Q: The target is a RidA family protein from Bacteroidota: MIRQIKQAALIAVCVLAAYSCNRQAPKAPAATAPEKPEYFLLRPELEKMYGYTQAVRVGNIVKIGGVISIDDKGNLTGKGDYGQQLVNVYASLEKVLKYYGCTFDDVVLENIYTTSMAELQKNAAYRQKIYTHHFPTGSWIGVKELGLPDAMVEIELEALISKEQ

The starting binder is a nanobody, numbered sequentially along its chain: QVQLVESGGGLVQAGGTLKLSCAASGSLSSFSVVAWYRQAPGKQRELVASILRGGGTNYADSVKGRFTISKDNAENTLYLRMNSLKPEDTAVYYCKAPLYEDSKLLDYWGQGTQVTVSS

The two are predicted to dock like this:
Amino acid sequence: MIRQIKQAALIAVCVLAAYSCNRQAPKAPAATAPEKPEYFLLRPELEKMYGYTQAVRVGNIVKIGGVISIDDKGNLTGKGDYGQQLVNVYASLEKVLKYYGCTFDDVVLENIYTTSMAELQKNAAYRQKIYTHHFPTGSWIGVKELGLPDAMVEIELEALISKEQ
Amino acid sequence: QVQLVESGGGLVQAGGTLKLSCAASGSLSSFSVVAWYRQAPGKQRELVASILRGGGTNYADSVKGRFTISKDNAENTLYLRMNSLKPEDTAVYYCKAPLYEDSKLLDYWGQGTQVTVSS
């Protein structure tokens, strides 16, 4: 009786497993060992005081929180100049990518938050200097305001590290 | 121009308690964040605790669970309650109130109050 119950349970499990394999379900990510986050503070004094972290790496994924056009003292740079703010934002993003051994070629997601869609569209050609092989997925999102007065553009990224180290 | 004046420092034995105050000449609620820093002899000034306009707090790991930052907007006063004091807490304690003006983040600092913890 116990052996018959175990055999029936094994047959049912095998049938369900075979059916699941034949459905071409999206492959779930492989289970990985616990991965310790590696945090990075681009501007440590500001980030600690305001209570945020610029970036984190978990496994092969780097996540970069929104970057605006500020210097290391927290001063807004490029006031009134959307193009200059865009350049400054990408320069800061590059510093974060370099810390993790990445380049813009490793970026898979880019979200742009802008106070003016017209200014973003006018200046978007600059991104061709940033993404020289392919453009990442992402969104362009109009917002009423950003975290500092006079900030016009904020960019967040996600990058995928192609080499394991 | 915002002026900040610290008080409440002094000499205390290890394990003791102190409460620091920072009186502001202007409205404390006009700052997005206000903070306590400290500087031990020969060391860089370091963040101890901060409090956001909305009440969220941040602490240095070395003081977490022992120190409490708070503010009283009606009295325009920032506080730091320090419990379970250790000799390594010995420093000059400063309050800081950064204010964004004309594209610049201007830091307003107090003159500091000495805290000395004897072993």
């Amino acid at each position: 009786m116990i052996r018959q119950i175990k055999q029936a349970a094994l047959i049912a499990v095998c049938v369900l497993a075979a059916y699941s394999c034949n459905r071409q379900a999206p492959k779930a990510p492989a289970a990985t060992a616990p991965e310790k986050p590696e945090y990075f503070l681009l501007r440590p004094e500001l980030e600690k005081m305001y209570g945020y972290t610029q970036a984190v790496r978990v496994g092969n994924i780097v996540k970069i929180g929104g970057v605006i056009s500020i210097d290391d003292k927290g001063n807004l740079t490029g006031k009134g100049d959307y193009g200059q703010q865009l350049v400054n934002v990408y320069a800061s993003l590059e510093k974060v990518l370099k810390y993790y051994g990445c380049t813009f070629d490793d970026v898979v997601l880019e979200n742009i938050y802008t106070t003016s869609m017209a200014e973003l569209q006018k200046n978007a050609a600059y991104r061709q200097k940033i993404y020289t092989h392919h453009f990442p997925t992402g969104s362009w999102i109009g917002v009423k305001e950003l975290g500092l007065p006079d900030a016009m553009v904020e960019i967040e990224l996600e990058a995928l590290i192609s080499k394991e180290q | 121009q915002v002026q900040l004046v610290e008080s409440g420092g002094g000499l205390v034995q290890a394990g003791g308690t102190l409460k620091l105050s920072c009186a502001a000449s202007g409205s404390l609620s006009s700052f997005s964040v206000v903070a306590w820093y400290r500087q031990a002899p020969g060391k860089q000034r370091e963040l101890v605790a901060s409090i956001l306009r909305g009440g969220g707090t941040n602490y240095a790991d070395s003081v977490k669970g022992r120190f409490t930052i708070s503010k009283d907007n009606a009295e325009n006063t920032l506080y730091l309650r320090m419990n379970s004091l250790k000799p390594e807490d010995t420093a000059v304690y400063y309050c800081k109130a950064p204010l964004y003006e004309d594209s610049k983040l201007l830091d307003y600092w107090g003159q500091g109050t000495q805290v000395t913890v004897s072993s």

A: All structures and outcomes here are computed, not measured by experiment.

Q: Would the S32D/S103T mutant hurt the binder's grip on the target?

A: No, it is predicted to improve it, and becomes the working design. In CDR3, T103 keeps serine's backbone hydrogen bond and packing with target L76, but trades a hydrogen bond to target D150 for packing against K79. Binder D102 now lies near the like-charged D150. In CDR1, position 32 only grazes target Y50, before and after. Threonine's extra methyl may help, though neither mutation is isolated.

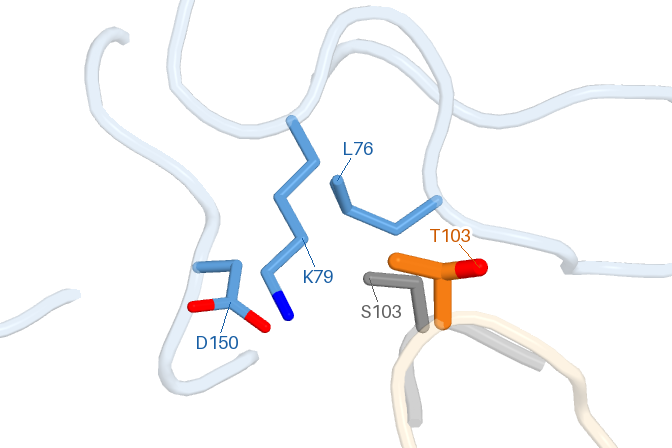
S103T beside target L76, K79 and D150, with the old side chain gray, the new orange and the target blue. Dashes in these pictures mark polar contacts in a single prediction; the discussion ignores those that don't recur across predictions.

Q: Is it true, as my colleague thinks, that L52V/L105V binds more poorly than the working design?

A: Yes, far more poorly in the prediction. L52 in CDR2 rests on target Y50, while L105 in CDR3 lies against target G74 and hydrogen-bonds through its backbone to N75. Shorter valines may not reach, but the mutant has no reliable pose to inspect.

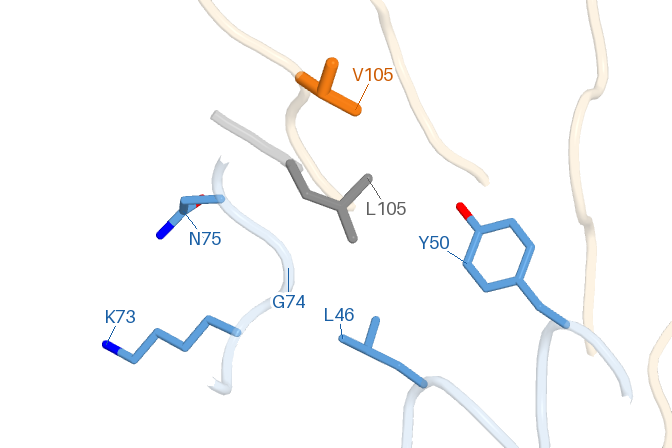
L105V overlaid on the earlier pose, near target Y50, G74 and N75.

Q: Is N58I/D102R a weaker or stronger partner for the target?

A: Much weaker, the prediction suggests, with no dependable placement. N58 in CDR2 only brushes target K48 through G51, whereas D102 in CDR3 forms a salt bridge with target K79. Arginine could turn that attraction into repulsion.

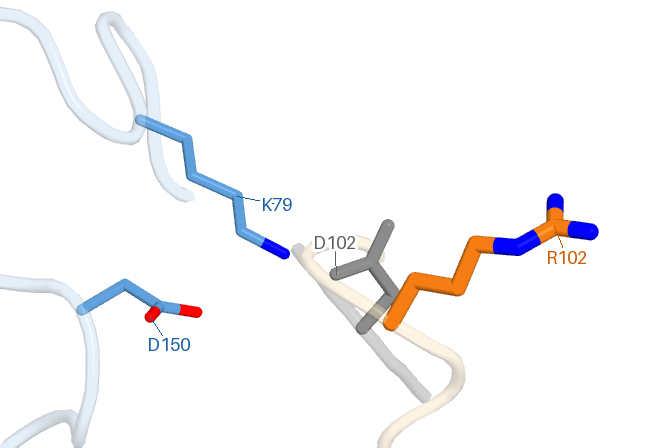
D102R overlaid on the earlier pose, near target K79 and D150.

Q: What's the binding outcome of N58T/K96F?

A: A large predicted reduction. K96 in CDR3 lies against target M49, where a rigid ring may fit badly, and threonine puts a branch at the lightly touching position 58. The mutant's own contacts are uncertain.

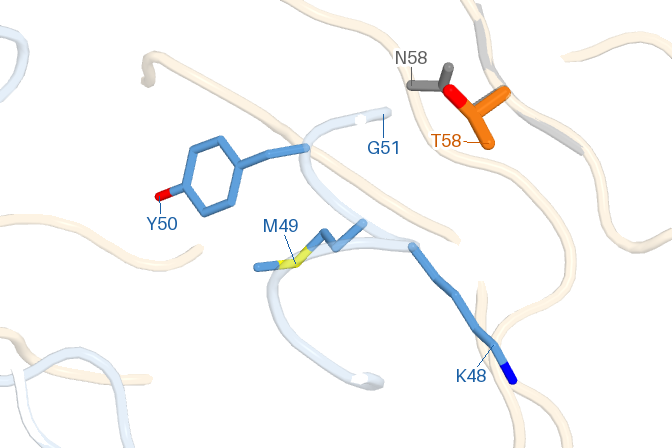
N58T overlaid on the earlier pose, near target K48 through G51.

Q: What consequence does P98I/L105F have for binding?

A: Modelled binding becomes much weaker. In CDR3, I98 still meets target M49, and F105 adds target Y50 and L148 to leucine's contacts. Binder N58 gains a hydrogen bond to M49's backbone, but binder S50 and K96 stop packing against that methionine. The added bulk may unseat the binder there.

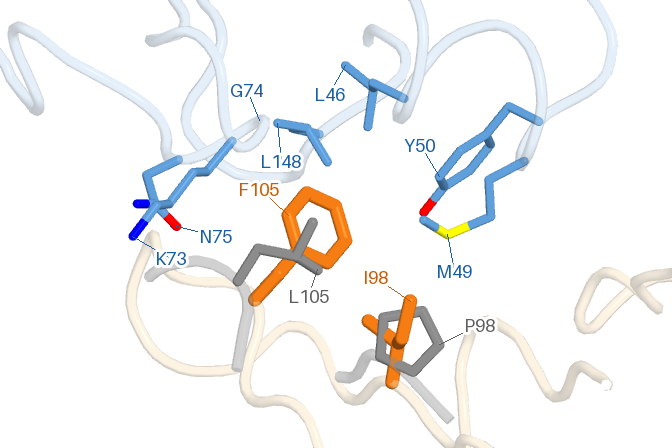
P98I/L105F among target M49, Y50, G74, N75 and L148.

Q: Would N58S/K104Q hurt the grip?

A: Yes, it is expected to weaken binding sharply, leaving no trustworthy pose. Binder N58 touches the target lightly, and K104 in CDR3 only skims target N75, so the contacts don't explain the loss.

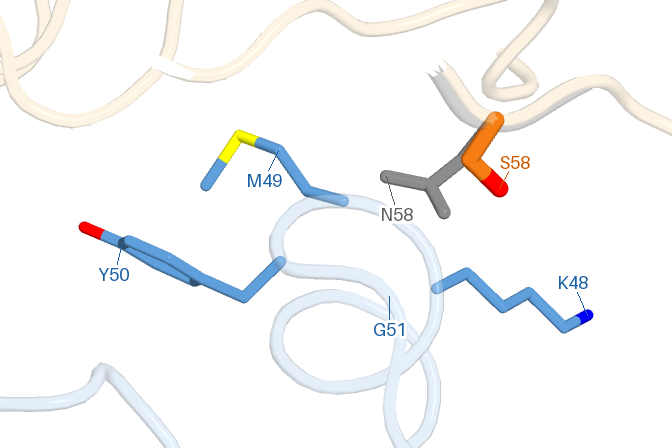
N58S overlaid on the earlier pose, near target K48 through G51.

Q: My colleague thinks T103K/L105I binds more poorly. Is that so?

A: Yes, predicted binding is far poorer, and the placement unresolved. Lysine would put a positive charge where threonine nestles against target L76 and the positive K79. Isoleucine branches closer to the backbone than leucine and may sit badly on target G74.

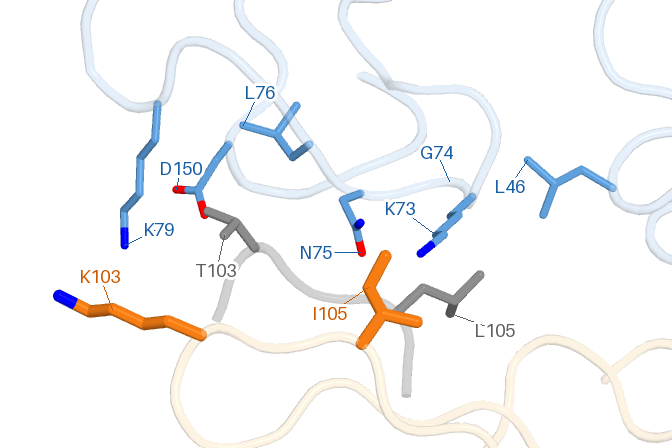
T103K/L105I overlaid on the earlier pose, near target G74, N75, L76 and K79.

Q: Is P98L a weaker or stronger partner?

A: Stronger, by prediction, so it joins the working design. Leucine touches target M49 as proline does, and binder framework residues Y37 and L47 now close against it too. A fuller hydrophobic enclosure of the methionine plausibly explains the gain. Binder Y100 also swaps its contacts with target G74 for packing against L76, and binder D102 is no longer close to target D150.

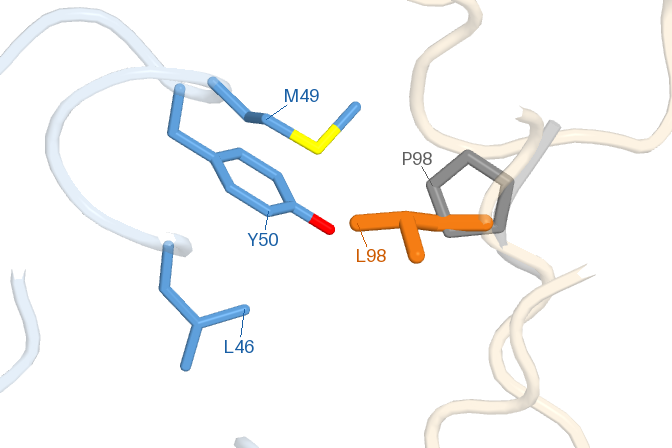
P98L beside target L46, M49 and Y50.

Q: What's the binding outcome of D102S?

A: No meaningful predicted shift, so D102 stays. Serine gives up the salt bridge to target K79, suggesting that this pairing is dispensable. Nearby, binder Y100 regains target G74 but loses packing against L76 and P149.

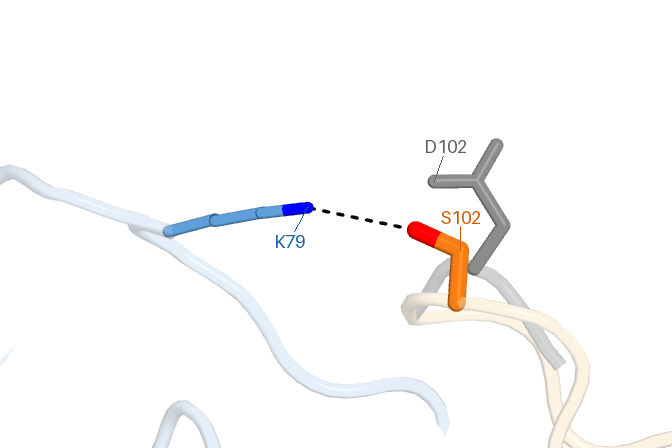
D102S beside target K79.

Q: What consequence does L52F/T103H have?

A: Computed binding becomes much weaker. F52 still rests on target Y50. H103 keeps the backbone hydrogen bond to target L76 and contact with K79, but no longer packs against L76, and binder S50 loses its packing with target M49. Either ring may be too bulky.

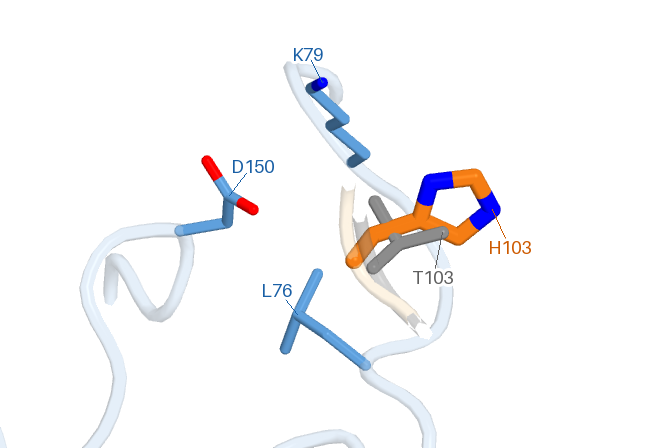
T103H beside target L76, K79 and D150.

Q: Would T103I/L105H hurt the grip?

A: Yes, severely, according to the prediction, which settles on no clear pose. Isoleucine removes threonine's hydroxyl beside target L76 and K79, while histidine replaces the leucine against target G74 with a polar ring. Either could be responsible.

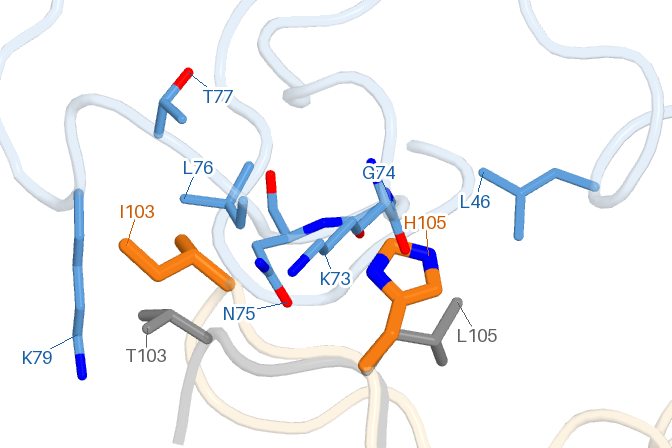
T103I/L105H overlaid on the earlier pose, near target G74, N75, L76 and K79.

Q: Does N58M/K104Y bind more poorly, as my colleague suspects?

A: Yes, it is predicted to be far weaker, with uncertain geometry. In the current working design, N58 hydrogen-bonds to the backbone of target M49, and K104 leans on target N75. Methionine cannot supply that bond, and tyrosine may fit less readily than flexible lysine.

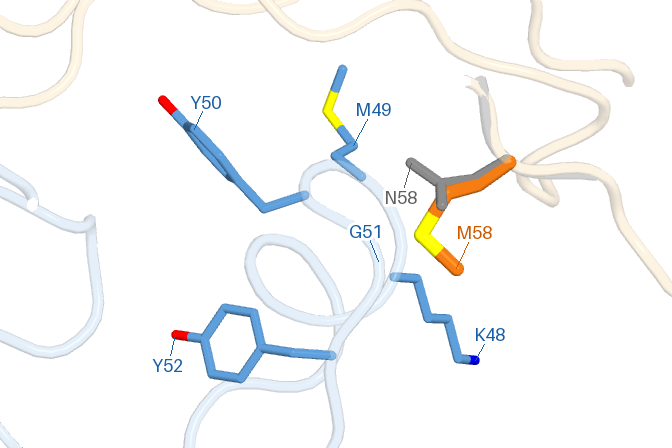
N58M overlaid on the earlier pose, near target K48 through Y52.

Q: Is S50A/Y100L a weaker or stronger partner?

A: Much weaker, as modelled. In CDR2, alanine loses serine's hydrogen bond to the backbone of target M49 and scarcely reaches that residue. In CDR3, Y100 covers target L76, L148 and P149 and hydrogen-bonds to D150, whereas leucine keeps only P149. Both losses could matter.

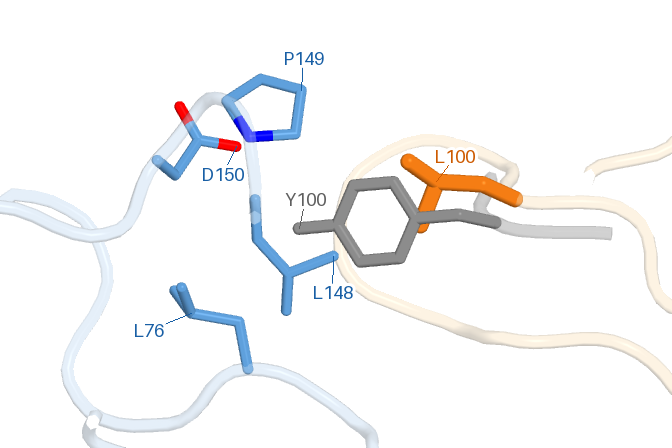
Y100L beside target L76, L148, P149 and D150.

Q: What's the binding outcome of D107S?

A: No meaningful shift is expected, and the working design keeps D107. Neither side chain at this CDR3 position makes lasting contact with the target.

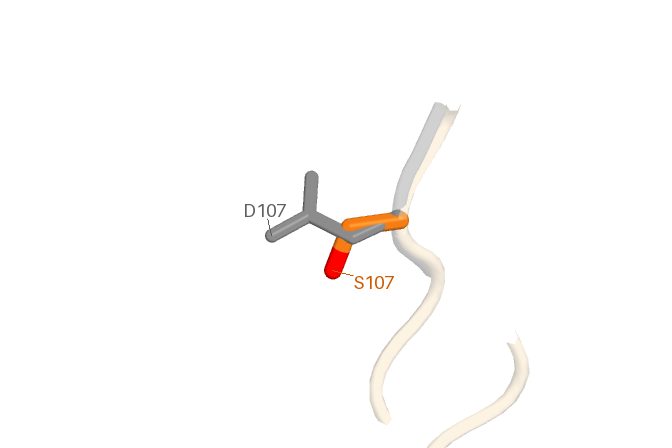
D107S, with no target residue close enough to draw.

Q: What consequence does D32W/L105D have?

A: Predicted binding becomes much weaker, and the mutant cannot be placed reliably. In the working design, D32 now rests against target Y50, where tryptophan would add bulk. Aspartate at 105 would press a charge against target G74, probably at a cost in shedding water.

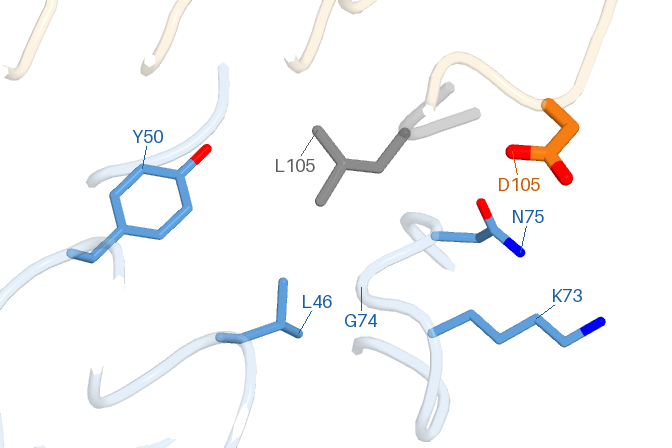
L105D overlaid on the earlier pose, near target Y50, G74 and N75.

Q: Would D32W/L98Y hurt the grip?

A: No, it is predicted to improve it, and both mutations are kept. W32 retains packing with target Y50, adds a hydrogen bond to it and reaches L148 and P149, a nonpolar patch that should suit a broad ring. Y98 stays on target M49, although binder Y37 and L47 let go of it. Binder N58 and Y100 gain hydrogen bonds to the backbones of target Y50 and P149, respectively. Neither mutation can take sole credit, but the result points to L105D as the previous mutant's likelier problem.

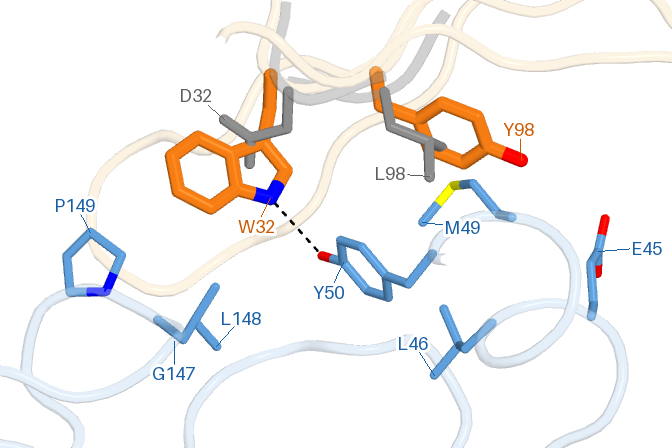
D32W/L98Y among target M49, Y50, L148 and P149.

Q: Which design is best overall?

A: The S32W/P98Y/S103T mutant, predicted to bind far better than the start, with a confidently modelled interface: QVQLVESGGGLVQAGGTLKLSCAASGSLSSFWVVAWYRQAPGKQRELVASILRGGGTNYADSVKGRFTISKDNAENTLYLRMNSLKPEDTAVYYCKAYLYEDTKLLDYWGQGTQVTVSS

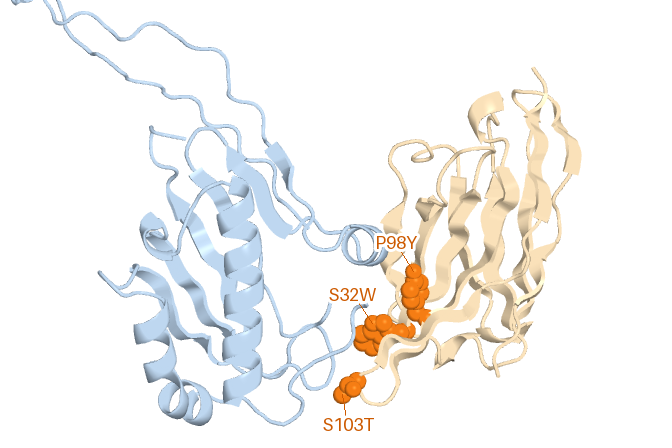
The final complex, with the target pale blue, the binder pale orange and the changed side chains as orange spheres.

Q: What does this target want from a binder?

A: The predictions favor covering target M49, Y50, L148 and P149 with aromatic and hydrophobic side chains: binder W32 and Y100, supported by V33 and L52, with leucine or, alongside W32, tyrosine at 98. They also favor keeping the small polar binder residues S50 and N58, which hydrogen-bond to the target backbone at M49. Along the target loop from G74 to K79, they prefer a compact threonine at binder 103 and leucine at 105, both combining packing with backbone hydrogen bonds. The charges at binder 102 and 107 each appear optional.

They argue against replacing binder N58 or L105, putting larger residues at 103, or trimming S50 and Y100. Those warnings all come from paired mutations, so the blame on any single position remains an inference.